The target is a DUF4258 domain-containing protein from Chroococcales.

Target sequence: MKEVRFSEHSRIKLNLLSARGIFITPEFILETVQFPDKIEISEDNKRIAQKKFNDNLVIRVVYREFSAFFLIITLYPGRISRYEQDTL

Starting nanobody, numbered sequentially along the chain: QVQLVESGGGSVQPGGSLRLSCVVSGYTISLLDMGWFRQVPGKGLEWVSGIITDVSLTYYADSVKGRFTISQDNAKNTVYLQMNSLKPEDTAMYYCAAGDLSGIYPRDYDYWGKGTQVTVSS

Computed backbone of the complex, before any changes:
Amino acid sequence: MKEVRFSEHSRIKLNLLSARGIFITPEFILETVQFPDKIEISEDNKRIAQKKFNDNLVIRVVYREFSAFFLIITLYPGRISRYEQDTL
Amino acid sequence: QVQLVESGGGSVQPGGSLRLSCVVSGYTISLLDMGWFRQVPGKGLEWVSGIITDVSLTYYADSVKGRFTISQDNAKNTVYLQMNSLKPEDTAMYYCAAGDLSGIYPRDYDYWGKGTQVTVSS
Repeated sequence: MKEVRFSEHSRIKLNLLSARGIFITPEFILETVQFPDKIEISEDNKRIAQKKFNDNLVIRVVYREFSAFFLIITLYPGRISRYEQDTL
Repeated sequence: QVQLVESGGGSVQPGGSLRLSCVVSGYTISLLDMGWFRQVPGKGLEWVSGIITDVSLTYYADSVKGRFTISQDNAKNTVYLQMNSLKPEDTAMYYCAAGDLSGIYPRDYDYWGKGTQVTVSS
């Protein structure tokens, strides 16, 4: 599919998370953007794709779509209890 | 080390407003997820609001939604909680917290301030 590019901020975030034991592969980020469990549209044509990462966490990926690529702006883990409340 | 210092608490009548500040040192807030908790004596900590600082995404507990606004000033390394339309039920010690996870539980946060008291009474 489209190429995925990472902002400098998103690379810094991945390194910080890795140093704290949260290892998110580029492949998982690509799967999250292409096949999200949930997607939100935010300001400035940004999208937030969410995918379950493990039993406790989801990963939320903030990105923008261009004709030739996806730009990953940032990402962050979140508690499932906060973000997987479909009935709430 | 990372330190969080809250300020801006005080006494106010119902319907009044206060703005809390949380100044962070030892780390850049744009690399942290920040939150506000509050505690009424004899009860546990209650999550109030959170902000994902790198994209300025804000979240609120239902009890404060529409009345409280969390914001950030990266130049001052500070997070704010604007509290409007205050009610007696908002009386509590307010704590600023920071961590790597976007969560609503105290255990999701690694760094804590010492708190600032907010009292709403007529």

All structures and binding effects here were computed rather than measured, so they could be mistaken.

## Variant 1: I52R/L57R/Y111N

These swaps put arginines in CDR2 and removed a CDR3 aromatic. The starting nanobody had no reliable pose, so the old contacts were unknown. With I52R/L57R/Y111N, the binder was predicted to bind less tightly. It still could not be placed, leaving no contacts to explain the drop.

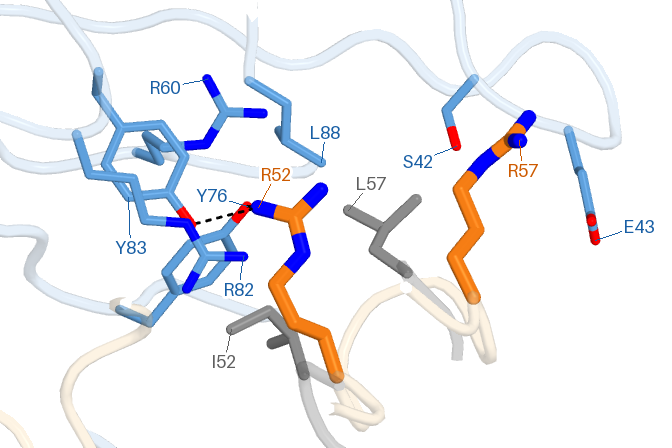
I52R/L57R with target R60, Y76, R82 and Y83, showing old side chains in gray, new ones in orange and target residues in blue. Here and below, any dashes link polar atoms that lie close in one sampled model; the description keeps to bonds found in a majority of the models.

## Variant 2: G103N/Y105F

In CDR3, where contacts were also unknown, a glycine became asparagine and a tyrosine lost its hydroxyl. In modeling, G103N/Y105F appeared to impair binding. No dependable pose emerged to suggest why.

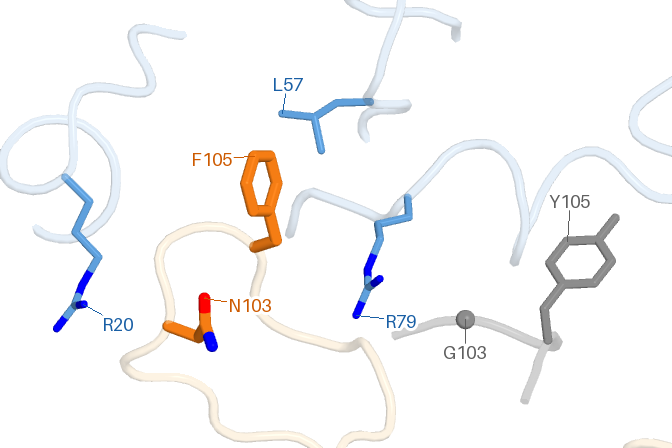
G103N/Y105F with target R20, L57 and R79, the old binder overlaid on the new pose.

## Variant 3: S102D/D108E

This pair added an acid to the still unplaced CDR3 and lengthened another. The predicted verdict on S102D/D108E was that binding worsened. The pose remained unresolved, and the starting nanobody stayed the parent sequence.

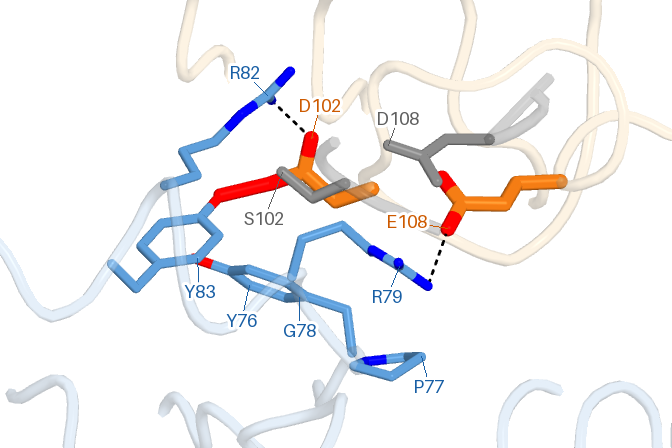
S102D/D108E with target Y76, R79, R82 and Y83.

## Variant 4: D54Y/D100V

Aspartates with no known partners became tyrosine in CDR2 and valine in CDR3. Modeling suggested that, upon D54Y/D100V, the binder gained affinity.

A credible pose now appeared, with Y54 against target H9, I73 and T74, and V100 against target K13, L16 and L17. Burying a carboxylate costs it its water shell, so uncharged side chains probably suited these partly greasy patches better. Neither swap could be credited alone, and both were carried into the new parent sequence.

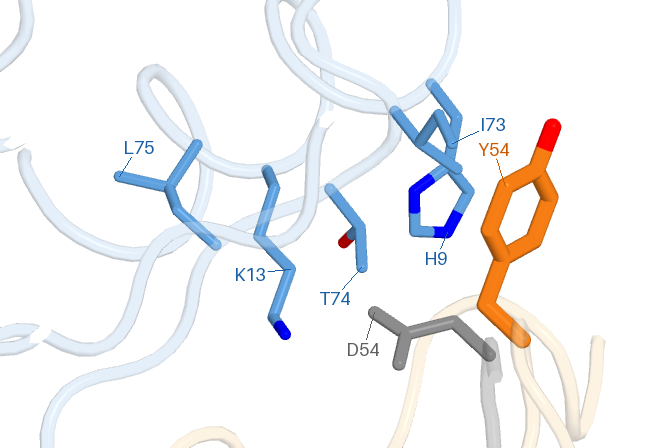
D54Y with target H9, K13, I73 and T74.

## Variant 5: D33W/D108Y

In the parent sequence, CDR1's D33 formed a salt bridge with target K13, and CDR3's D108 did so with target R79. With D33W/D108Y, predicted binding went down sharply. The pose became uncertain, plausibly because bulky neutral rings could not replace the charge pairing.

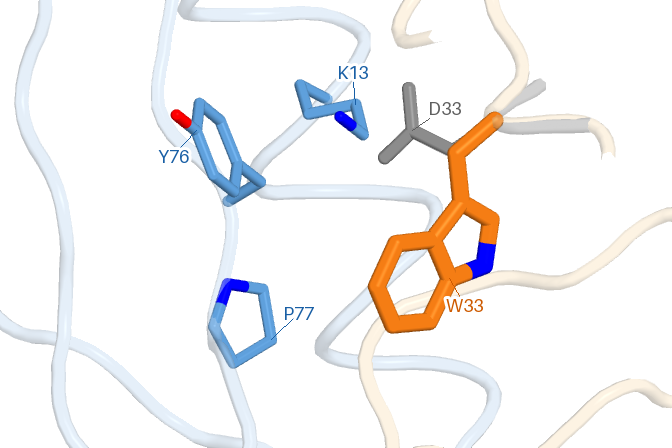
D33W overlaid on the parent pose, with target K13, Y76 and P77.

## Variant 6: Y54I/Y111M

Y54 lay against target H9, I73 and T74, while Y111 had no lasting contact. With Y54I/Y111M, the binder was expected to hold the target less tightly. I54 reached target H9 and T74 but not I73, and the binder's V55 lost its packing against T74. Isoleucine probably covered this patch less fully than a ring, though Y111M may have contributed.

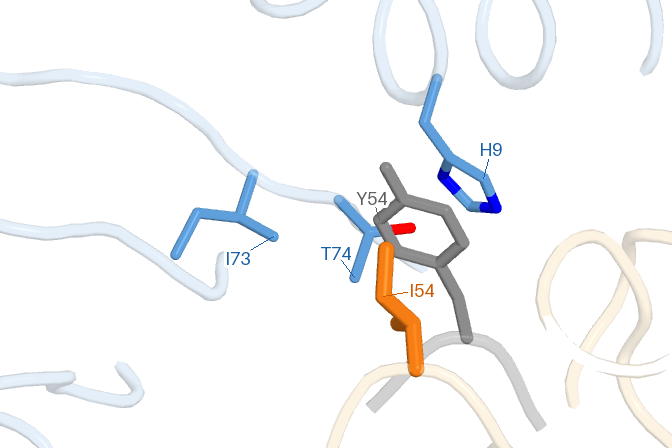
Y54I with target H9, I73 and T74.

## Variant 7: L31K/D108Y/Y111W

CDR1's L31 touched target I12, D108 paired with target R79, and Y111 had no regular partner. L31K/D108Y/Y111W appeared to impair modeled binding severely. No clear pose remained. A charge beside a hydrophobic residue and the loss of the acid at 108 were both plausible causes.

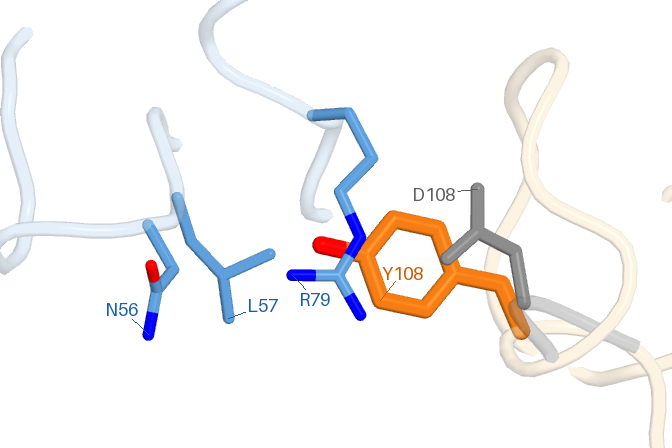
D108Y overlaid on the parent pose, with target N56, L57 and R79.

## Variant 8: D33E/Y54W/D108E

These swaps lengthened the acids paired with target K13 and R79 and enlarged the ring on target H9, I73 and T74. The computed verdict on D33E/Y54W/D108E was weaker binding. The binder could no longer be placed reliably. Each swap kept its chemical class, so added bulk somewhere may have spoiled the fit.

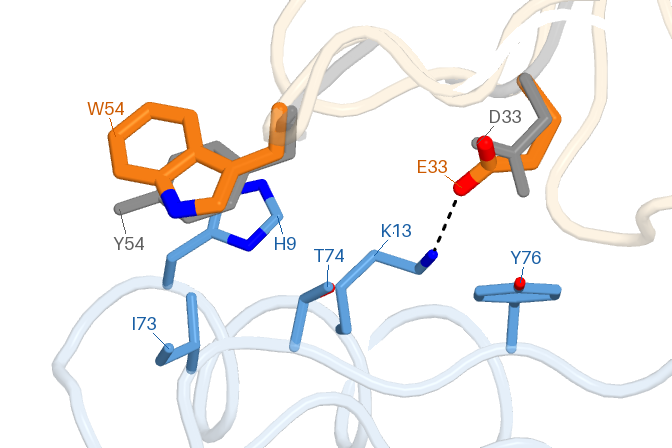
D33E/Y54W with target H9, K13, I73 and T74.

## Variant 9: S102E/I104Q

CDR3's S102 rested on target Y76 and Y83, hydrogen-bonded to R82 and Y83, and paired backbone to backbone with P77 and R79. The binder's I104 leaned on target R82. Modeling suggested that the binder retained its affinity upon S102E/I104Q.

E102 gained a salt bridge to target R82, Q104 still touched that arginine, and binder Y59 gained a hydrogen bond to target Y83. However, the backbone bonds from 102 to target R79 and from G103 to target R82 disappeared. Gains and losses may have canceled, and the parent sequence was kept.

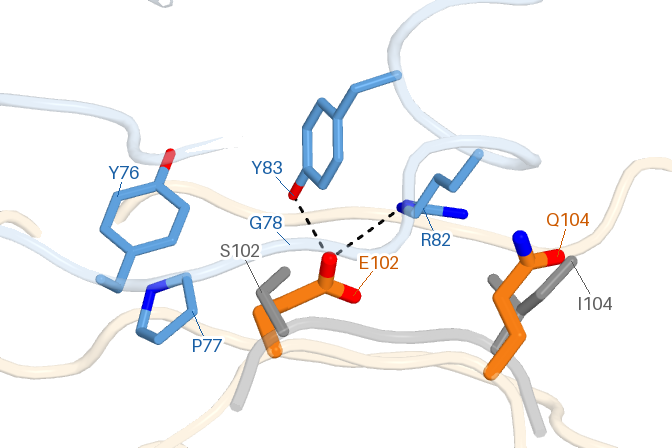
S102E/I104Q with target Y76, P77, R82 and Y83.

## Variant 10: Y54D/V100D/S102G

This restored the aspartates facing target H9/I73/T74 and K13/L16/L17, and removed the serine side chain near target R82 and Y83. Predicted binding fell steeply with Y54D/V100D/S102G. As with the starting nanobody, no convincing pose was found, consistent with those patches favoring uncharged partners. Glycine may also have loosened CDR3.

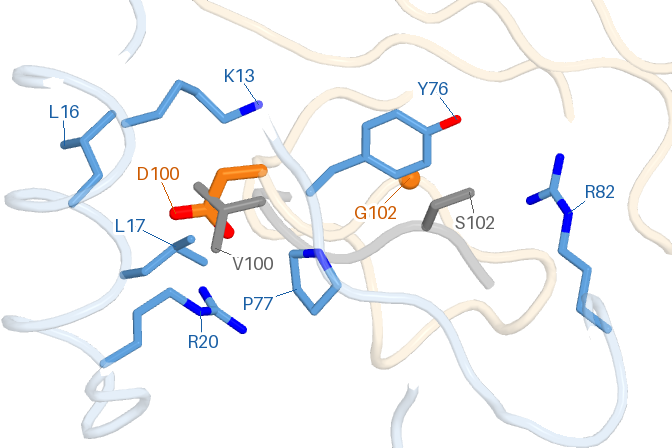
V100D/S102G with target K13, L16, L17, Y76 and R82.

## Variant 11: S102Q/Y105D

S102 sat in its hydrogen-bond network around target P77 and R82, while Y105 lay against target R79 and hydrogen-bonded to S81. With S102Q/Y105D, the binder was predicted to bind about as tightly.

Q102 kept only the packing on target Y76 and the backbone bond to P77. D105 found no stable partner, and G103 lost its bond to target R82. The contacts did not explain why these losses cost so little. Neither swap was carried forward.

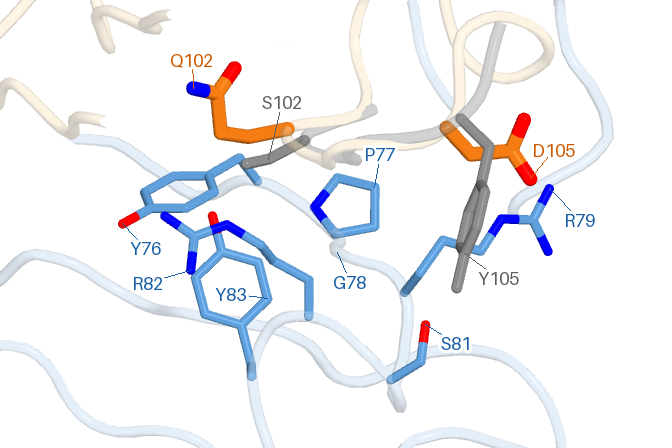
S102Q/Y105D with target Y76, P77, R79 and S81.

## Variant 12: L31I/Y59P/D110S

L31 touched target I12, CDR2's Y59 rested on target R82 and Y83, and CDR3's D110 formed a salt bridge with target R20. In the calculations, L31I/Y59P/D110S appeared to impair binding greatly. The pose was no longer defined. Proline could have distorted the backbone, and serine could not supply the negative charge, but the effects were not separable.

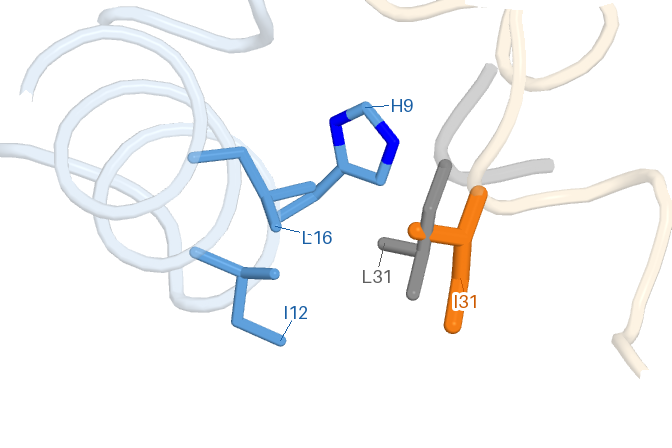
L31I with target H9, I12 and L16.

## Variant 13: I29L/I52E/D108E

CDR1's I29 had no persistent contact, CDR2's I52 touched target Y76, and D108 paired with target R79. The predicted verdict on I29L/I52E/D108E was much improved binding.

The pose shifted. E52 formed a salt bridge with target R82 and both packed against and hydrogen-bonded to Y83. E108 kept the bridge to target R79 and added a backbone hydrogen bond with R20, while L29 still had no steady partner. In CDR1, Y27 now met target I12, L31 met target H9, and S30 traded its backbone bond with H9 for another hydrogen bond to it. Binder D33 lost its bridge to target K13, and Y54 left target H9.

An acid beside target R82 was an appealing explanation, especially as D108E had appeared in two variants with weaker predicted binding, but no swap was isolated. All three entered the parent sequence.

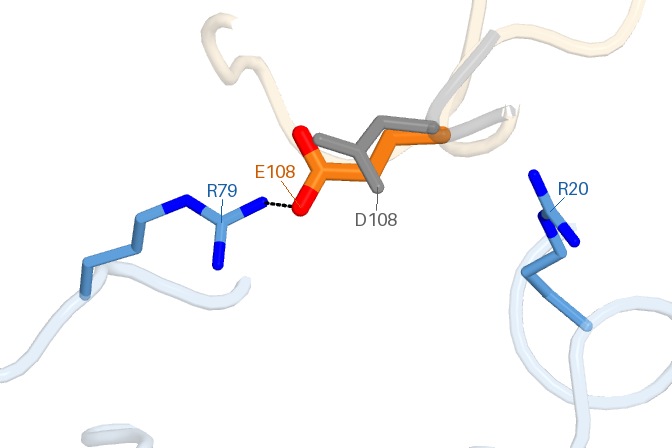
D108E with target R20 and R79, the old binder overlaid on the new pose.

## Variant 14: Y59Q/Y111F

In the new parent sequence, Y59 lay against target R82 and Y111 only grazed target L16. Modeling suggested that the binder lost much of its affinity upon Y59Q/Y111F. No trustworthy pose remained. Aromatic rings pack well against arginine, making Y59Q the likelier, though unproven, cause.

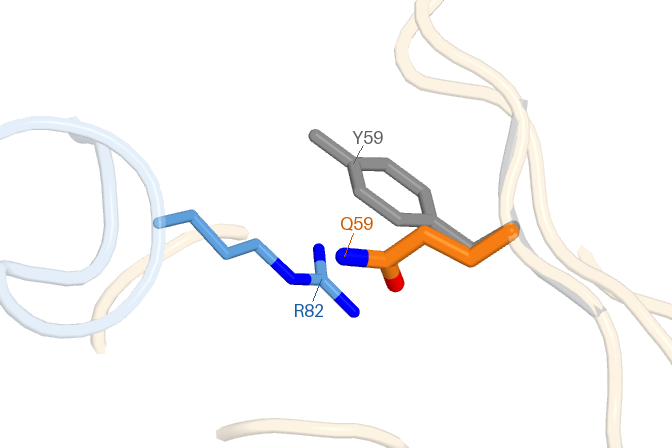
Y59Q overlaid on the parent pose, with target R82.

## Variant 15: E52G/Y54L

E52 engaged target R82 and Y83, and Y54 now sat on target V62 and T74. With E52G/Y54L, computed binding went far down. The binder had no settled placement, perhaps because CDR2 gave up its salt bridge and a broad packing surface together.

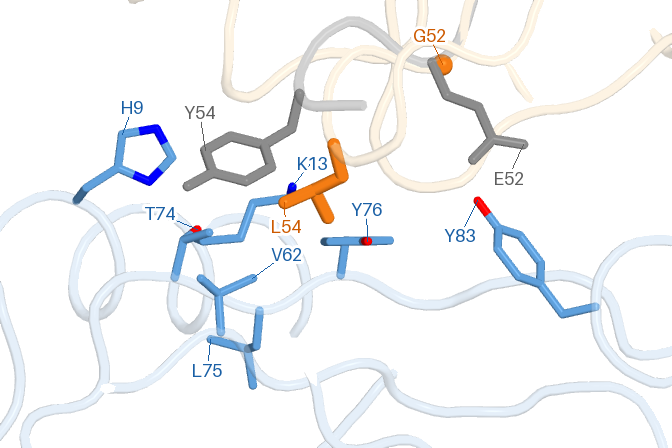
E52G/Y54L overlaid on the parent pose, with target V62, T74, Y76 and Y83.

## Variant 16: Y54D/G103S/E108D

Y54 covered target V62 and T74, G103 brushed target R79 and R82, and E108 linked target R20 and R79. With Y54D/G103S/E108D, the binder was predicted to bind far less tightly.

In a shifted pose, D54 hydrogen-bonded to target H9 and T74 and formed a salt bridge with K13, while binder S102 and S103 gained backbone bonds. D108 kept target R79 but lost R20. CDR1 gave up Y27's packing on target I12, S30's bond to target H9 and L31's backbone bond to target K13. The new polar contacts apparently could not repay the cost of shedding water and loosening CDR1.

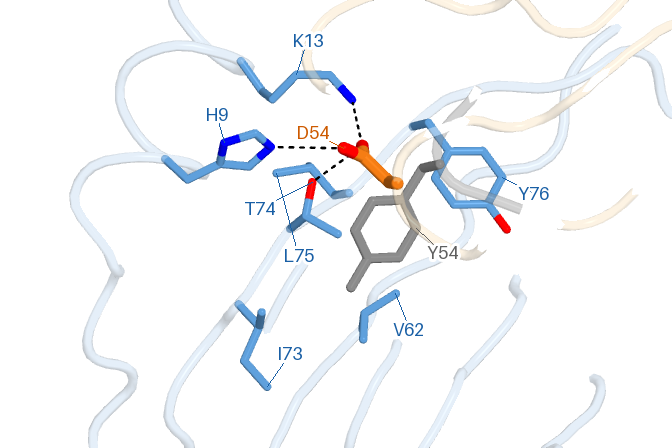
Y54D with target H9, K13, V62 and T74.

## Variant 17: Y27M/L31N

In CDR1, Y27 rested on target I12 and L16, while L31 nestled among target H9, I12 and K13. Y27M/L31N appeared to impair predicted binding heavily. The pose became unreliable, suggesting that this helix face needed the ring, the hydrophobic leucine or both.

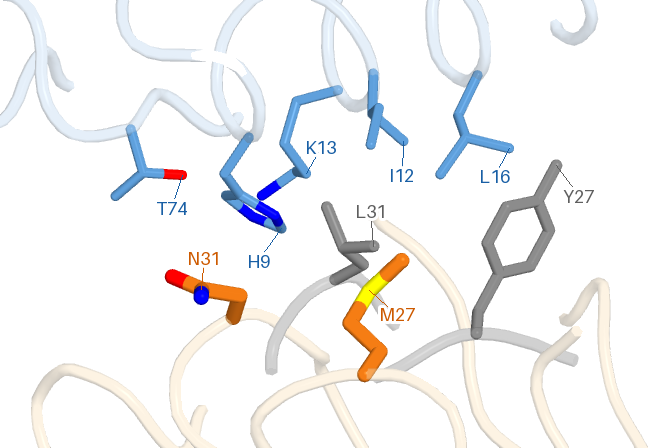
Y27M/L31N with target H9, I12, K13 and L16.

## Variant 18: Y54I/G103A/Y109W

Y54 sat on target V62 and T74, G103 skimmed target R79 and R82, and CDR3's Y109 just reached target R20. The modeled verdict on Y54I/G103A/Y109W was much weaker binding. No firm pose was found. Losing the tyrosine at 54 fitted the earlier pattern, though extra bulk in CDR3 could also have interfered.

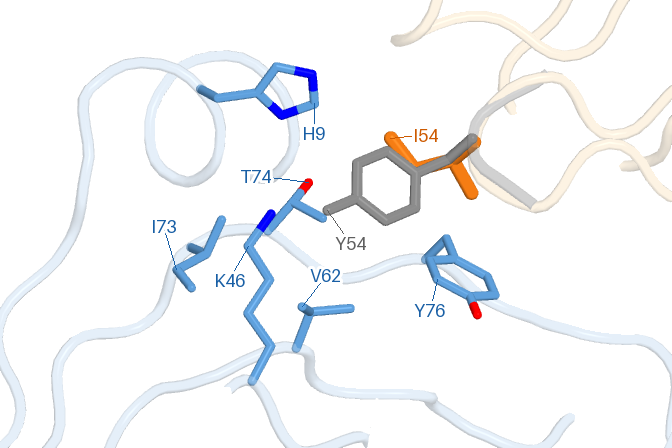
Y54I overlaid on the parent pose, with target H9, V62, I73 and T74.

## What the predictions favored

The best design was variant 13, carrying I29L/I52E/D54Y/D100V/D108E. Its predicted binding was far better than the starting nanobody's, with moderate confidence in the interface.

Final sequence: QVQLVESGGGSVQPGGSLRLSCVVSGYTLSLLDMGWFRQVPGKGLEWVSGIETYVSLTYYADSVKGRFTISQDNAKNTVYLQMNSLKPEDTAMYYCAAGVLSGIYPREYDYWGKGTQVTVSS

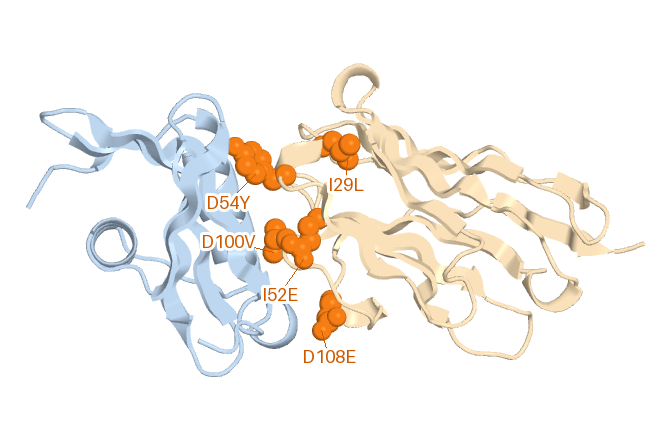
The whole final complex, with the target pale blue, the binder pale orange and side chains that differ from the start as orange spheres.

The predictions favored hydrophobic cover for the target helix around I12, L16 and L17, supplied by binder Y27, L31 and V100. They also favored tyrosine at 54 against target V62 and T74, and at 59 against target R82. Acids matched the target's arginines: binder E52 with R82, E108 with R79 and D110 with R20. Binder positions 102, 104 and 105 tolerated polar swaps, at least in the earlier pose.

The changes to avoid were aspartate at 54 or 100, other replacements for Y54, polar or charged side chains at 31, loss of the rings at 27 or 59, and removal of the acids facing arginines. Since every swap came with others, these preferences were inferred from combinations.